# An antibody Fv against Uclacyanin-3

The surface this antibody covers is made mostly of loops, bordered by a few strand and helix residues. It belongs to the phytocyanin domain of Uclacyanin-3 from Arabidopsis thaliana.

Target sequence: ATFKVGDISGWTSNLDYTVWLTGKTFRVGDTLEFVYGLSHSVSVVDKAGYDNCDSSGATQNFADGDTKIDLTTVGTMHFLCPTFGHCKNGMKLAVPVLA

Starting design: VH: EVQLVESGGGLVQPGGSLRLSCAASGFTFSDAFMNWVRQAPGKGLEWVGEIAGKSNNYTTHYAESVKGRFTISRDDSKNSLYLQMNSLKTEDTAVYYCAREVDPDYDDDDDDYGLEPWGQGTTVTVSS VL: DIVMTQTPLSLSVTPGQPASISCKSSQSYYEYILSKNLNWVLQKPGQSPQRLIYELSNRASGVPDRFSGSGSGTDFTLKISRVEAEDVGVYYCMQMFKRITFGQGTKLEIK

The two are predicted to dock like this:
């Protein structure tokens, strides 16, 4: 299945993504879709990067405004927006992925 | 005080090249997304392109009308934004503004806010 | 690209009377994102453009409360409750979703 991150609100700095995660189950083979304006981007980070809002070690970076990321591995994937102040204001997402 | 000052405009022949500069002060330049916007004589505003900040890997985006001919770059150590314009056409004749992209997540009560995100402009004339 | 269509393109108003400027987007994709990225810009005669309204309805610093922005879906409106002489200029709606595009501009003049 494809999950639209934030539903109609999309990927933005003023949404609580722990609320968006509620009631959703993510499995290998699902896809996350991030839709966002020009001031944002998507970085795939490890847990330390997520906790510290640090994208310097990001494994993937996207800025195309409509980013689709396939969930391929069991475990938790971590995402953040690296734009100054956004991650610290809650623009980050930790997605547990099941088999 | 936030200031943006464009320079480098002038008269150039079709097919020629020109490089515009925008000097920035009064804010942390490396964090900011920066834009070029132009206005042809007697016409409306037209976006030229954007360059992201350091944390966003300086990603660029361009309007279709300039893609492949114009290049936006920046030098954060000099607080400077640049627009390299190649293969110029008469329809590129305009006043060129640099503008700081305002982040809606910041509270900005500073009176300088009204001078951000636009500089005073620099004029480019492309004619034979 | 998202096209922003403004109406009217020219507006002549008696001082003290209201004015209303419409801006319509060619794209209703993710209504919330579009509204968060909708701005109004004013260019007074002989001046650089200046930010008037951001995030659909928020007035920039120093903008009088007679200016208000609103909208839903693809339809956006800038209203001036009582036009004053200092309000003359060209008003642009601007969207910042994926790319930046401007409406054609609405020239406001005093009768």
């Amino acid at each position: 299945a494809t999950f639209k991150v934030g539903d109609i609100s999309g990927w933005t700095s003023n949404l609580d993504y722990t609320v968006w995660l509620t009631g959703k189950t993510f499995r290998v083979g699902d896809t996350l879709e991030f839709v966002y304006g020009l001031s944002h981007s998507v970085s795939v980070v490890d847990k330390a990067g997520y906790d510290n809002c640090d994208s310097s070690g990001a494994t993937q970076n996207f800025a195309d405004g409509d980013t689709k990321i396939d969930l391929t591995t069991v475990g938790t994937m971590h995402f953040l927006c690296p734009t100054f102040g956004h991650c610290k204001n809650g623009m980050k997402l930790a997605v547990p992925v099941l088999a | 005080e936030v200031q943006l000052v464009e320079s480098g405009g002038g008269l150039v022949q079709p097919g020629g090249s020109l490089r515009l500069s925008c000097a920035a002060s009064g804010f942390t330049f490396s964090d900011a997304f920066m834009n070029w916007v132009r206005q042809a004589p007697g016409k409306g505003l037209e976006w030229v392109g954007e360059i992201a900040g350091k944390s966003n890997n300086y990603t660029t985006h361009y309007a279709e009308s300039v893609k492949g001919r114009f290049t936006i770059s920046r030098d954060d150590s000099k607080n400077s934004l640049y627009l390299q314009m190649n293969s110029l056409k008469t329809e590129d004749t305009a006043v060129y503004y640099c503008a700081r992209e305002v982040d809606p997540d910041y509270d900005d009560d500073d009176d300088d806010y009204g001078l951000e995100p636009w500089g005073q402009g620099t004029t480019v004339t492309v004619s034979s | 690209d998202i096209v922003m269509t403004q109406t009217p393109l020219s507006l002549s108003v008696t001082p003290g009377q209201p004015a209303s400027i419409s801006c319509k987007s060619s794209q209703s994709y993710y209504e919330y994102i579009l509204s968060k990225n909708l701005n109004w810009v004013l260019q007074k005669p002989g001046q650089s453009p200046q930010r008037l309204i951001y995030e659909l309805s928020n007035r920039a610093s120093g903008v009088p409360d007679r200016f208000s922005g609103s909208g839903s879906g693809t339809d956006f409106t800038l209203k001036i409750s009582r036009v004053e002489a200092e309000d003359v200029g060209v008003y642009y709606c601007m969207q910042m979703f994926k790319r930046i595009t401007f409406g054609q501009g609405t020239k406001l003049e005093i009768k």

All structures and effects here are computational: a prediction of the interface, rather than an assay, decides each outcome.

Binder residues carry the label VH or VL, and unlabelled residues are the target's. Numbering is sequential along each chain. Each step makes replacements in the parent, the best design so far, which changes only where stated.

## CDR-L1 and the S9–V35 patch

Q: VL I33 rests against target S9 and V35. Does VL I33V make the antibody a weaker binder?

A: No, predicted binding is unchanged. Valine keeps V35 and trades S9 for Y36, so the extra methyl group of isoleucine seems dispensable.

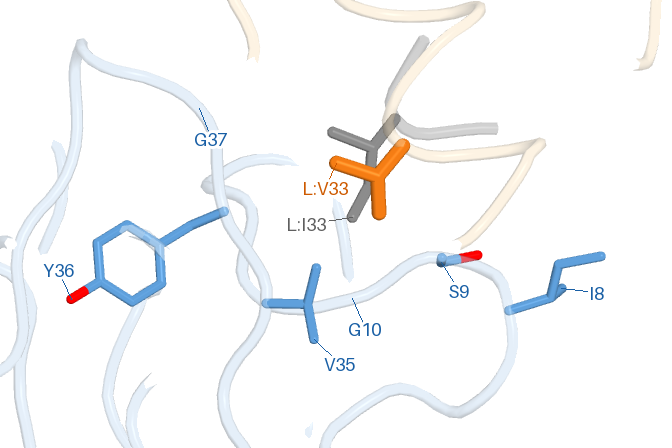
VL I33V near target S9, V35 and Y36, with the old side chain gray, the new one orange and target residues blue. These views use one predicted model apiece and draw its polar contacts as dashes; a bond that most other predictions lack is treated as absent in the text.

Q: VH S55 touches P82, VH D103 hydrogen-bonds to H86, and VL I33 meets S9 and V35. Are VH S55V, VH D103N and VL I33L together likely to harm binding?

A: No, they are likely neutral. Valine and leucine keep their predecessors' partners, while asparagine lets go of H86. A new hydrogen bond from VH D108 to N89 may compensate.

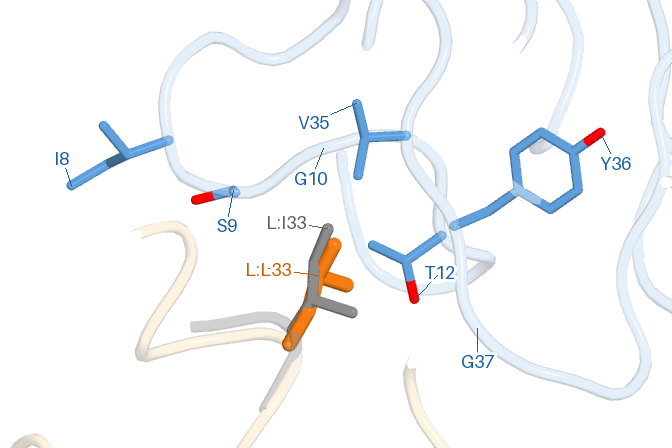
VL I33L beside target S9 and V35.

Q: VL Y30 lies against K4, I8 and V35. If VL Y30F is introduced, is binding predicted to drop?

A: No, it is predicted to stay level. The ring loses I8 but still reaches K4 and V35, suggesting that the hydroxyl adds little in this parent.

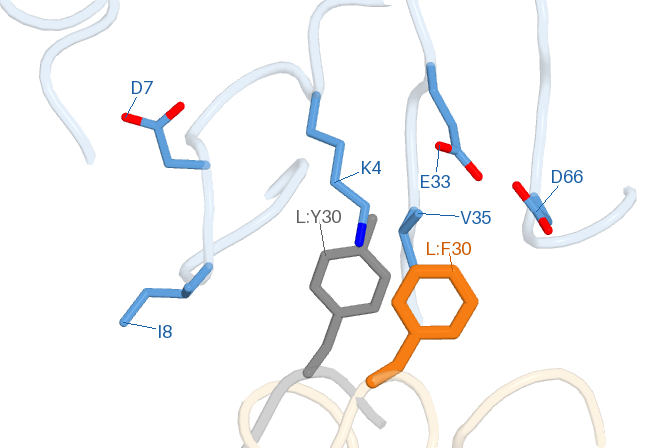
VL Y30F near target K4, I8 and V35.

Q: VH F33 contacts L38, S39 and T83, VL I33 contacts S9 and V35, and VL K36 grazes T12 and N14. What do VH F33H, VL I33W and VL K36S do to the strength of the complex?

A: They greatly weaken it in the prediction, which no longer places the antibody reliably. Polar histidine may suit its site poorly, or tryptophan may be too large, but the replacements cannot be judged separately.

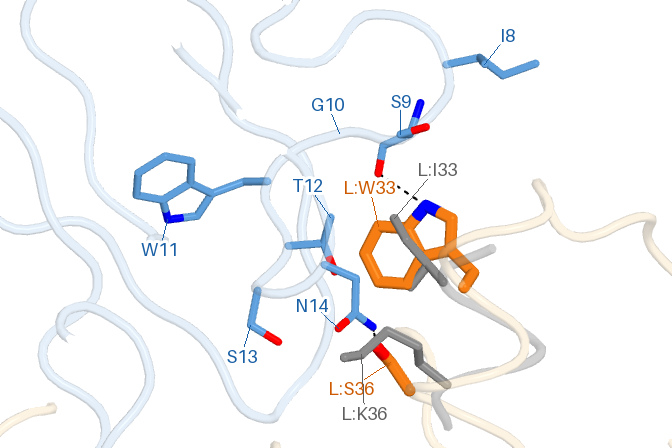
VL I33W and VL K36S near target I8 through N14, with the old binder laid onto the new pose.

Q: VL I33Q puts a polar amide where isoleucine meets S9 and V35. Is its predicted effect on affinity enhancing, neutral or detrimental?

A: Neutral. Glutamine gives up the packing and hydrogen-bonds to the backbone of S9, apparently an even exchange.

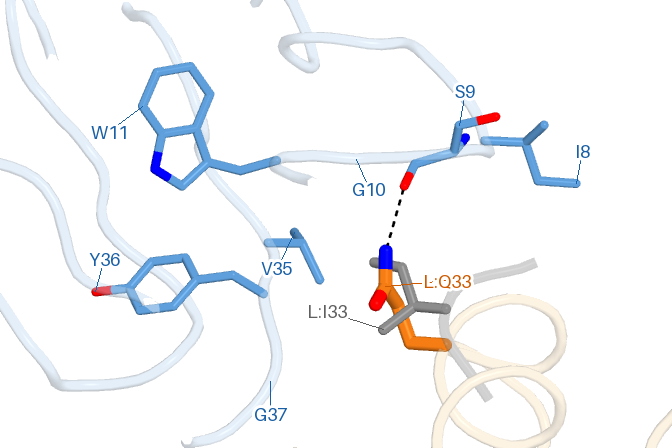
VL I33Q beside target S9 and V35.

## CDR-H2 and CDR-L1, around the L38 loop

Q: VH A52 has no stable contact with the target. Does VH A52K make the antibody a weaker binder?

A: No, it is predicted to be a stronger one, and this design becomes the parent. Lysine hydrogen-bonds to the backbone of L38 and lies against A63. Its length probably lets it offer a donor to a carbonyl beyond alanine's reach. Other contacts shift too, with VH D111 engaging T12 and S13.

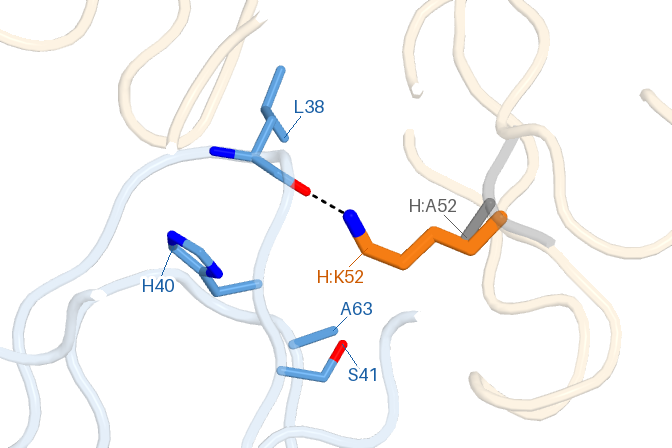
VH A52K near target L38 and A63.

Q: In this parent, VL I33 leans on Y36. Is VL I33V likely to be harmful here?

A: No, it is likely neutral again. Valine holds the same contact, so the smaller branched side chain appears sufficient.

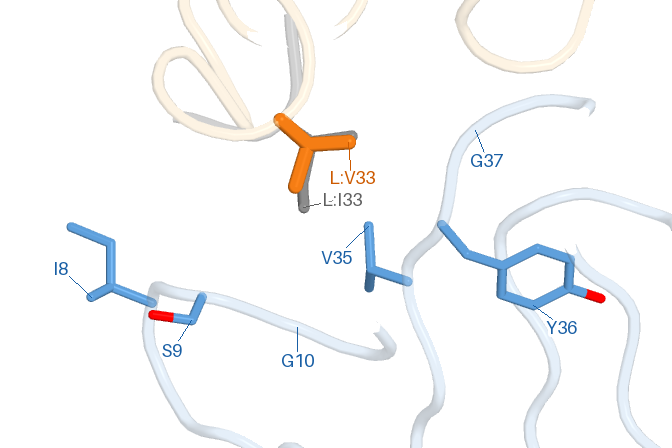
VL I33V beside target V35 and Y36.

Q: VL Y32 covers I8 and S9. With VL Y32H, is binding predicted to drop?

A: Yes, it is predicted to drop. Histidine only brushes those two residues. Its smaller, more polar ring probably cannot cover this loop as tyrosine does.

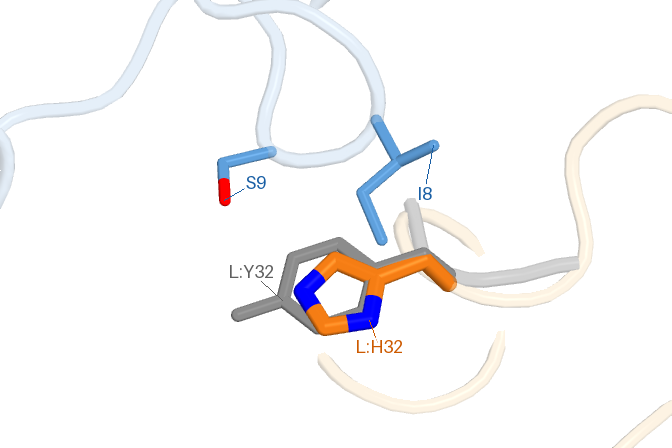
VL Y32H next to target I8 and S9.

Q: VH N56 hydrogen-bonds to S41 and T83. What does VH N56D do to the strength of the complex?

A: It weakens the modelled complex sharply. Aspartate keeps the bond to T83 but loses S41, and VH K52 and VH T59 both leave A63. The shape hardly changes, so the likely cause is swapping a neutral hydrogen-bond donor for a charge that is costly to remove from water.

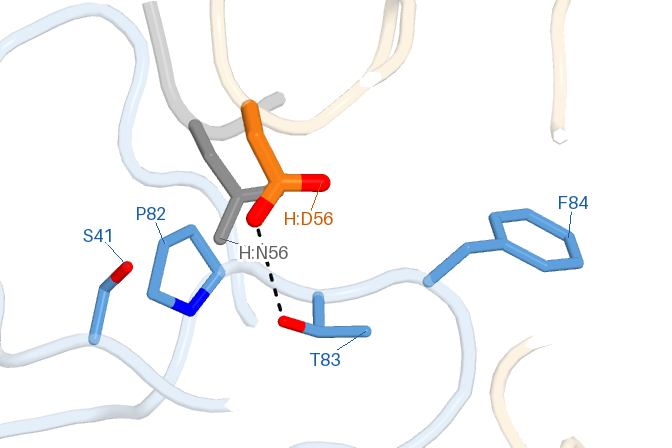
VH N56D near target S41, P82 and T83.

## CDR-H3 and the surrounding loops

Q: VH S55 touches P82, VH D111 hydrogen-bonds to T12, S13, S39 and H40, and VH Y113 skims H86. Are VH S55D, VH D111E and VH Y113G together predicted to be enhancing, neutral or detrimental?

A: Neutral. The glutamate and glycine make no lasting contact, and the new aspartate only grazes the target. The bonds of VH D111 seem replaceable, perhaps because VH D103 regains H86.

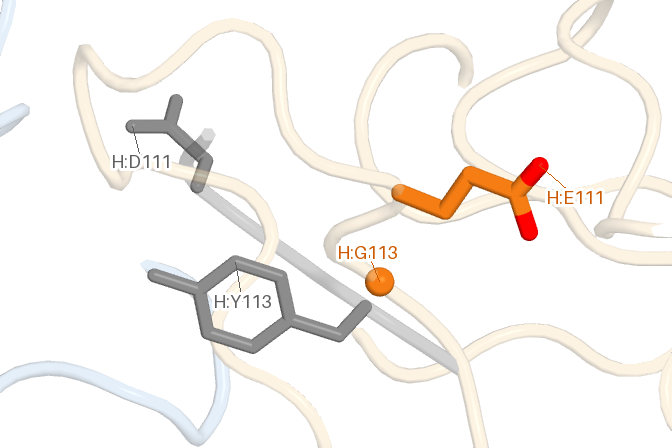
VH D111E and VH Y113G, with the old binder laid onto the new pose and no target residue close enough to draw.

Q: VH D111 has that same polar network, VL I33 touches Y36, and VL F97 sits on V35 and Y36. Do VH D111L, VL I33F and VL F97M make a weaker binder?

A: Yes, a far weaker one by prediction, with no dependable binding arrangement. Losing the ring of VL F97 or crowding VL position 33 could be responsible, but this step isolates none of the three replacements.

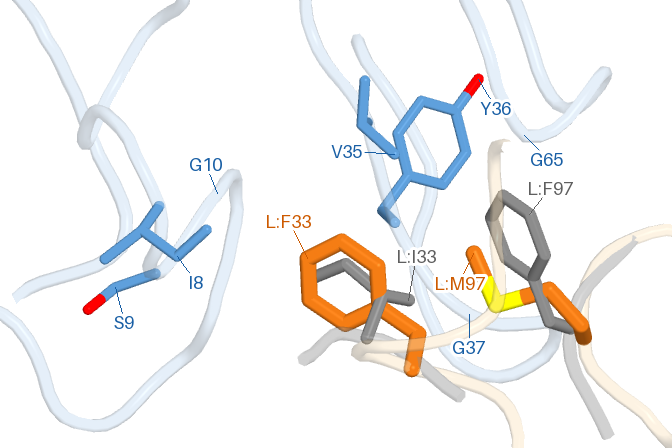
VL F97M and VL I33F near target S9, V35 and Y36.

Q: VH Y106 makes only glancing contact with G85 and N89. Is VH Y106Q likely to harm binding?

A: No, it is likely neutral. Glutamine finds no regular partner, and the tyrosine probably contributes little to begin with.

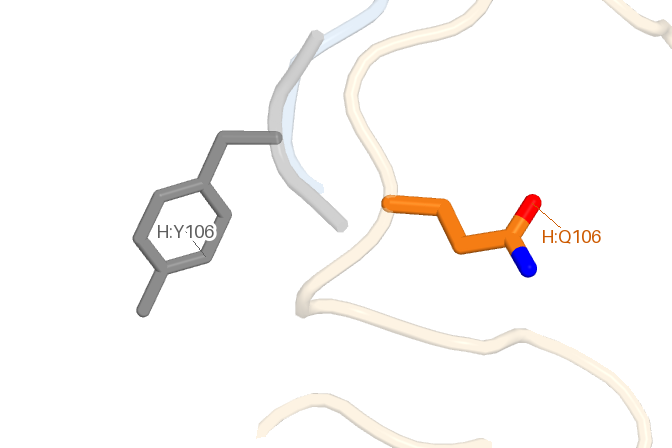
VH Y106Q, with the old binder laid onto the new pose and no target residue near enough to show.

Q: VH D31 brushes F84, VH D105 has no stable contact, and VL I33 touches Y36. Suppose VH D31N, VH D105F and VL I33V are introduced. Is binding predicted to drop?

A: No, it is predicted to rise, and all three pass into the parent. Asparagine settles against F84, valine touches V35 and Y36, and phenylalanine spreads over S13, G85, H86 and N89. That broad ring contact is a plausible source of the gain, though this step alone cannot assign credit.

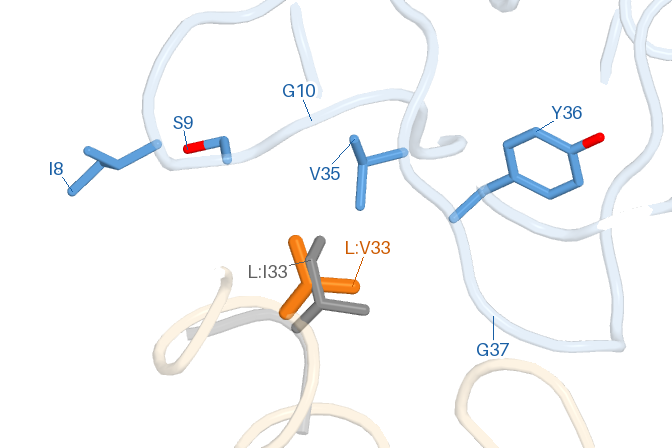
VL I33V alongside target V35, Y36 and G37.

## The D66 edge and the H86 patch

Q: VH E101 grazes L38 and S39, while VL S35 has no regular partner. VL Y30 touches K4, V35 and D66 and hydrogen-bonds to E33. What do VH E101A, VL Y30H and VL S35A do to the strength of the complex?

A: Nothing notable is predicted. Histidine keeps V35 and hydrogen-bonds to K4 and D66, while neither alanine engages the target. VH D103 loses its bond to H86, so gains and losses may cancel.

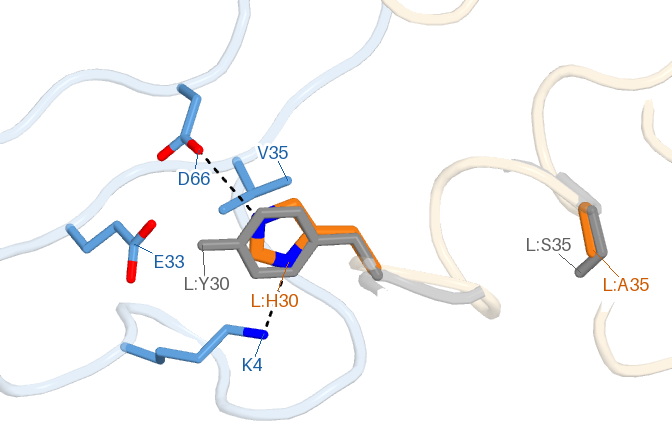
VL Y30H and VL S35A, with target K4, E33, V35 and D66.

Q: VH F105 covers S13, G85, H86 and N89. Is the computed effect of VH F105D, which restores the starting residue, enhancing, neutral or detrimental?

A: Detrimental. Aspartate holds none of those contacts. Because VH N31 and VL V33 remain, this step isolates a contribution from the phenylalanine, probably its ability to cover a surface that a short, charged side chain leaves open.

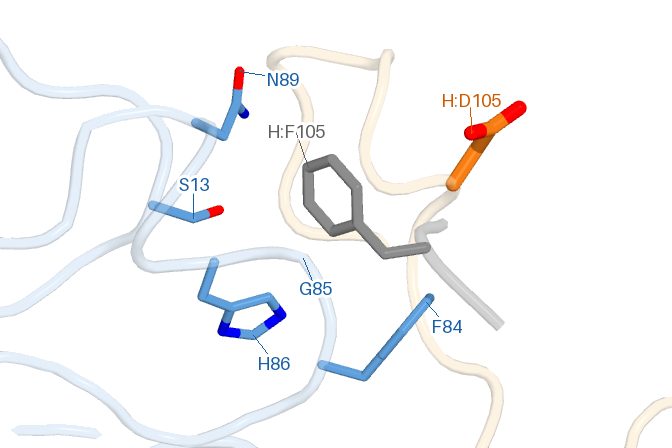
VH F105D near target S13, G85, H86 and N89.

Q: VL Y30 still touches K4, V35 and D66 and bonds to E33. Does VL Y30H alone make a weaker binder?

A: No, a slightly stronger one in the prediction, and it becomes the parent. Histidine retains V35 and hydrogen-bonds to D66 instead of E33. A ring nitrogen may suit this acidic neighbour, although the benefit is small and is not evident when the two alanine replacements accompany it.

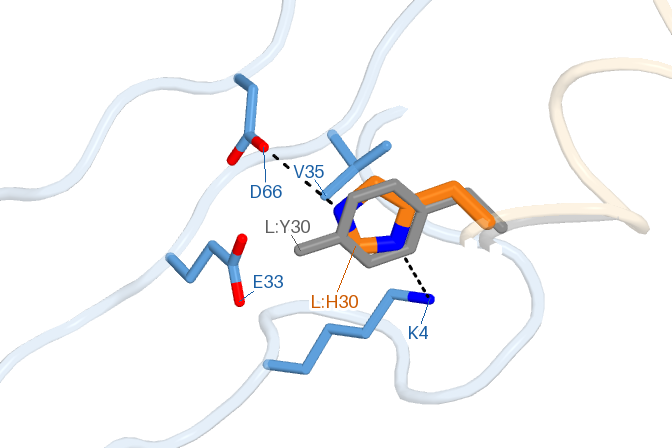
VL Y30H beside target E33, V35 and D66.

## The T83 and L38 loops

Q: VH F33 rests on S39 and T83. Is VH F33Y likely to be harmful to binding?

A: Yes, it is likely harmful. Tyrosine keeps both contacts and adds a hydrogen bond to T83, but VH N56 loses its own bond to that residue, and VH D103 loses its bond to H86. The hydroxyl may displace a better partner for T83.

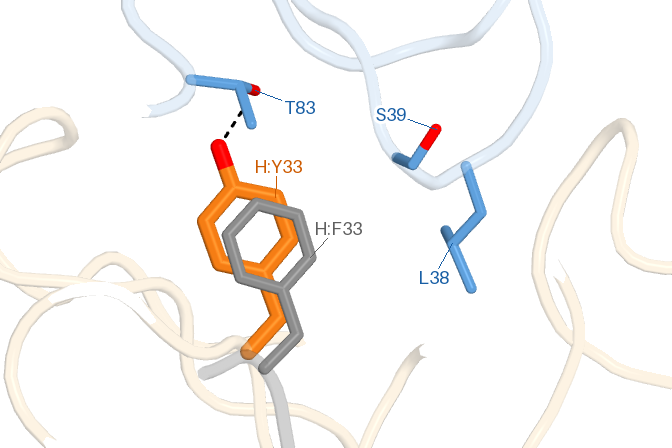
VH F33Y near target L38, S39 and T83.

Q: VH S55 lightly touches the target's S55, P82 and F84. With VH S55D alone, is binding predicted to drop?

A: No, it is predicted to stay level. Aspartate is just as loosely engaged. Unlike at neighbouring VH position 56, the charge can probably remain in water.

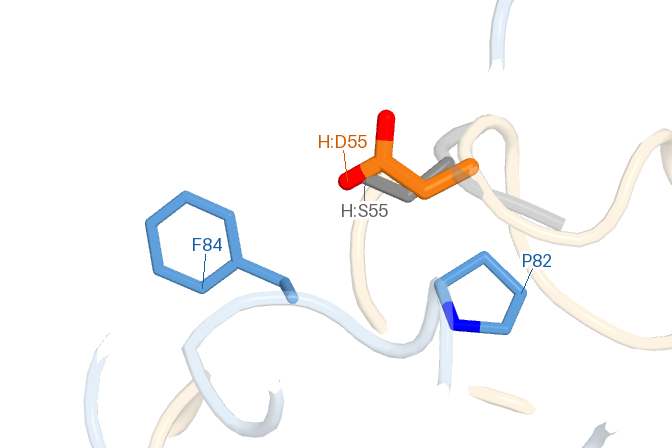
VH S55D beside target P82 and F84.

Q: VL M96 shares a backbone-to-backbone hydrogen bond with L38. What does VL M96F do to the strength of the complex?

A: It is predicted to weaken it. Phenylalanine keeps the bond and adds packing against L38, while VH H61 leaves A63. These contacts do not clearly explain the loss, though a rigid ring may fit less easily than flexible methionine.

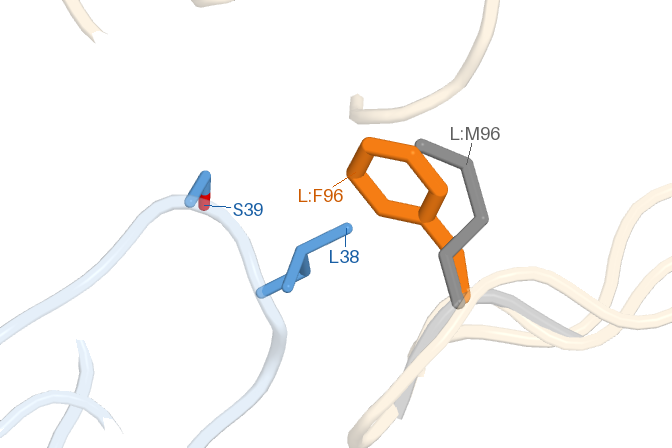
VL M96F next to target L38 and S39.

## The whole interface

The best design carries VH D31N, VH A52K, VH D105F, VL Y30H and VL I33V. It is predicted to bind far better than the start, with a confidently modelled interface.

Final design: VH: EVQLVESGGGLVQPGGSLRLSCAASGFTFSNAFMNWVRQAPGKGLEWVGEIKGKSNNYTTHYAESVKGRFTISRDDSKNSLYLQMNSLKTEDTAVYYCAREVDPFYDDDDDDYGLEPWGQGTTVTVSS VL: DIVMTQTPLSLSVTPGQPASISCKSSQSYHEYVLSKNLNWVLQKPGQSPQRLIYELSNRASGVPDRFSGSGSGTDFTLKISRVEAEDVGVYYCMQMFKRITFGQGTKLEIK

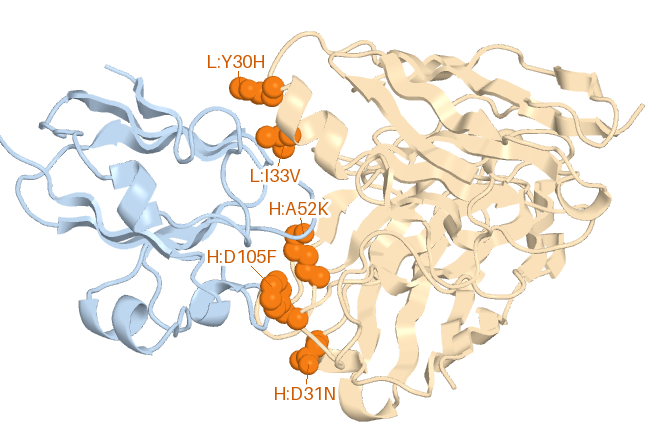
The final complex, with the target pale blue, the binder pale orange and side chains that differ from the start as orange spheres.

The predictions favor a binder that hydrogen-bonds to the backbone of target L38, using lysine at VH 52 and the backbones of VL M96 and VL F97. Near T83, they favor phenylalanine at VH 33 and a neutral amide at VH 56. Aromatic rings suit two further patches: VH F105 over S13, G85, H86 and N89, and VL Y32 over I8 and S9. Histidine at VL 30 offers a slight advantage beside D66.

VL 33 accepts small or medium side chains, and VH 55 and VH 106 tolerate the replacements tried. The predictions argue against aspartate at VH 56 or VH 105, histidine at VL 32, tyrosine at VH 33 and phenylalanine at VL 96. Large rings at VL 33 are suspect too, although they appear only alongside other replacements. An added contact does not guarantee better predicted binding, so check what its neighbours lose.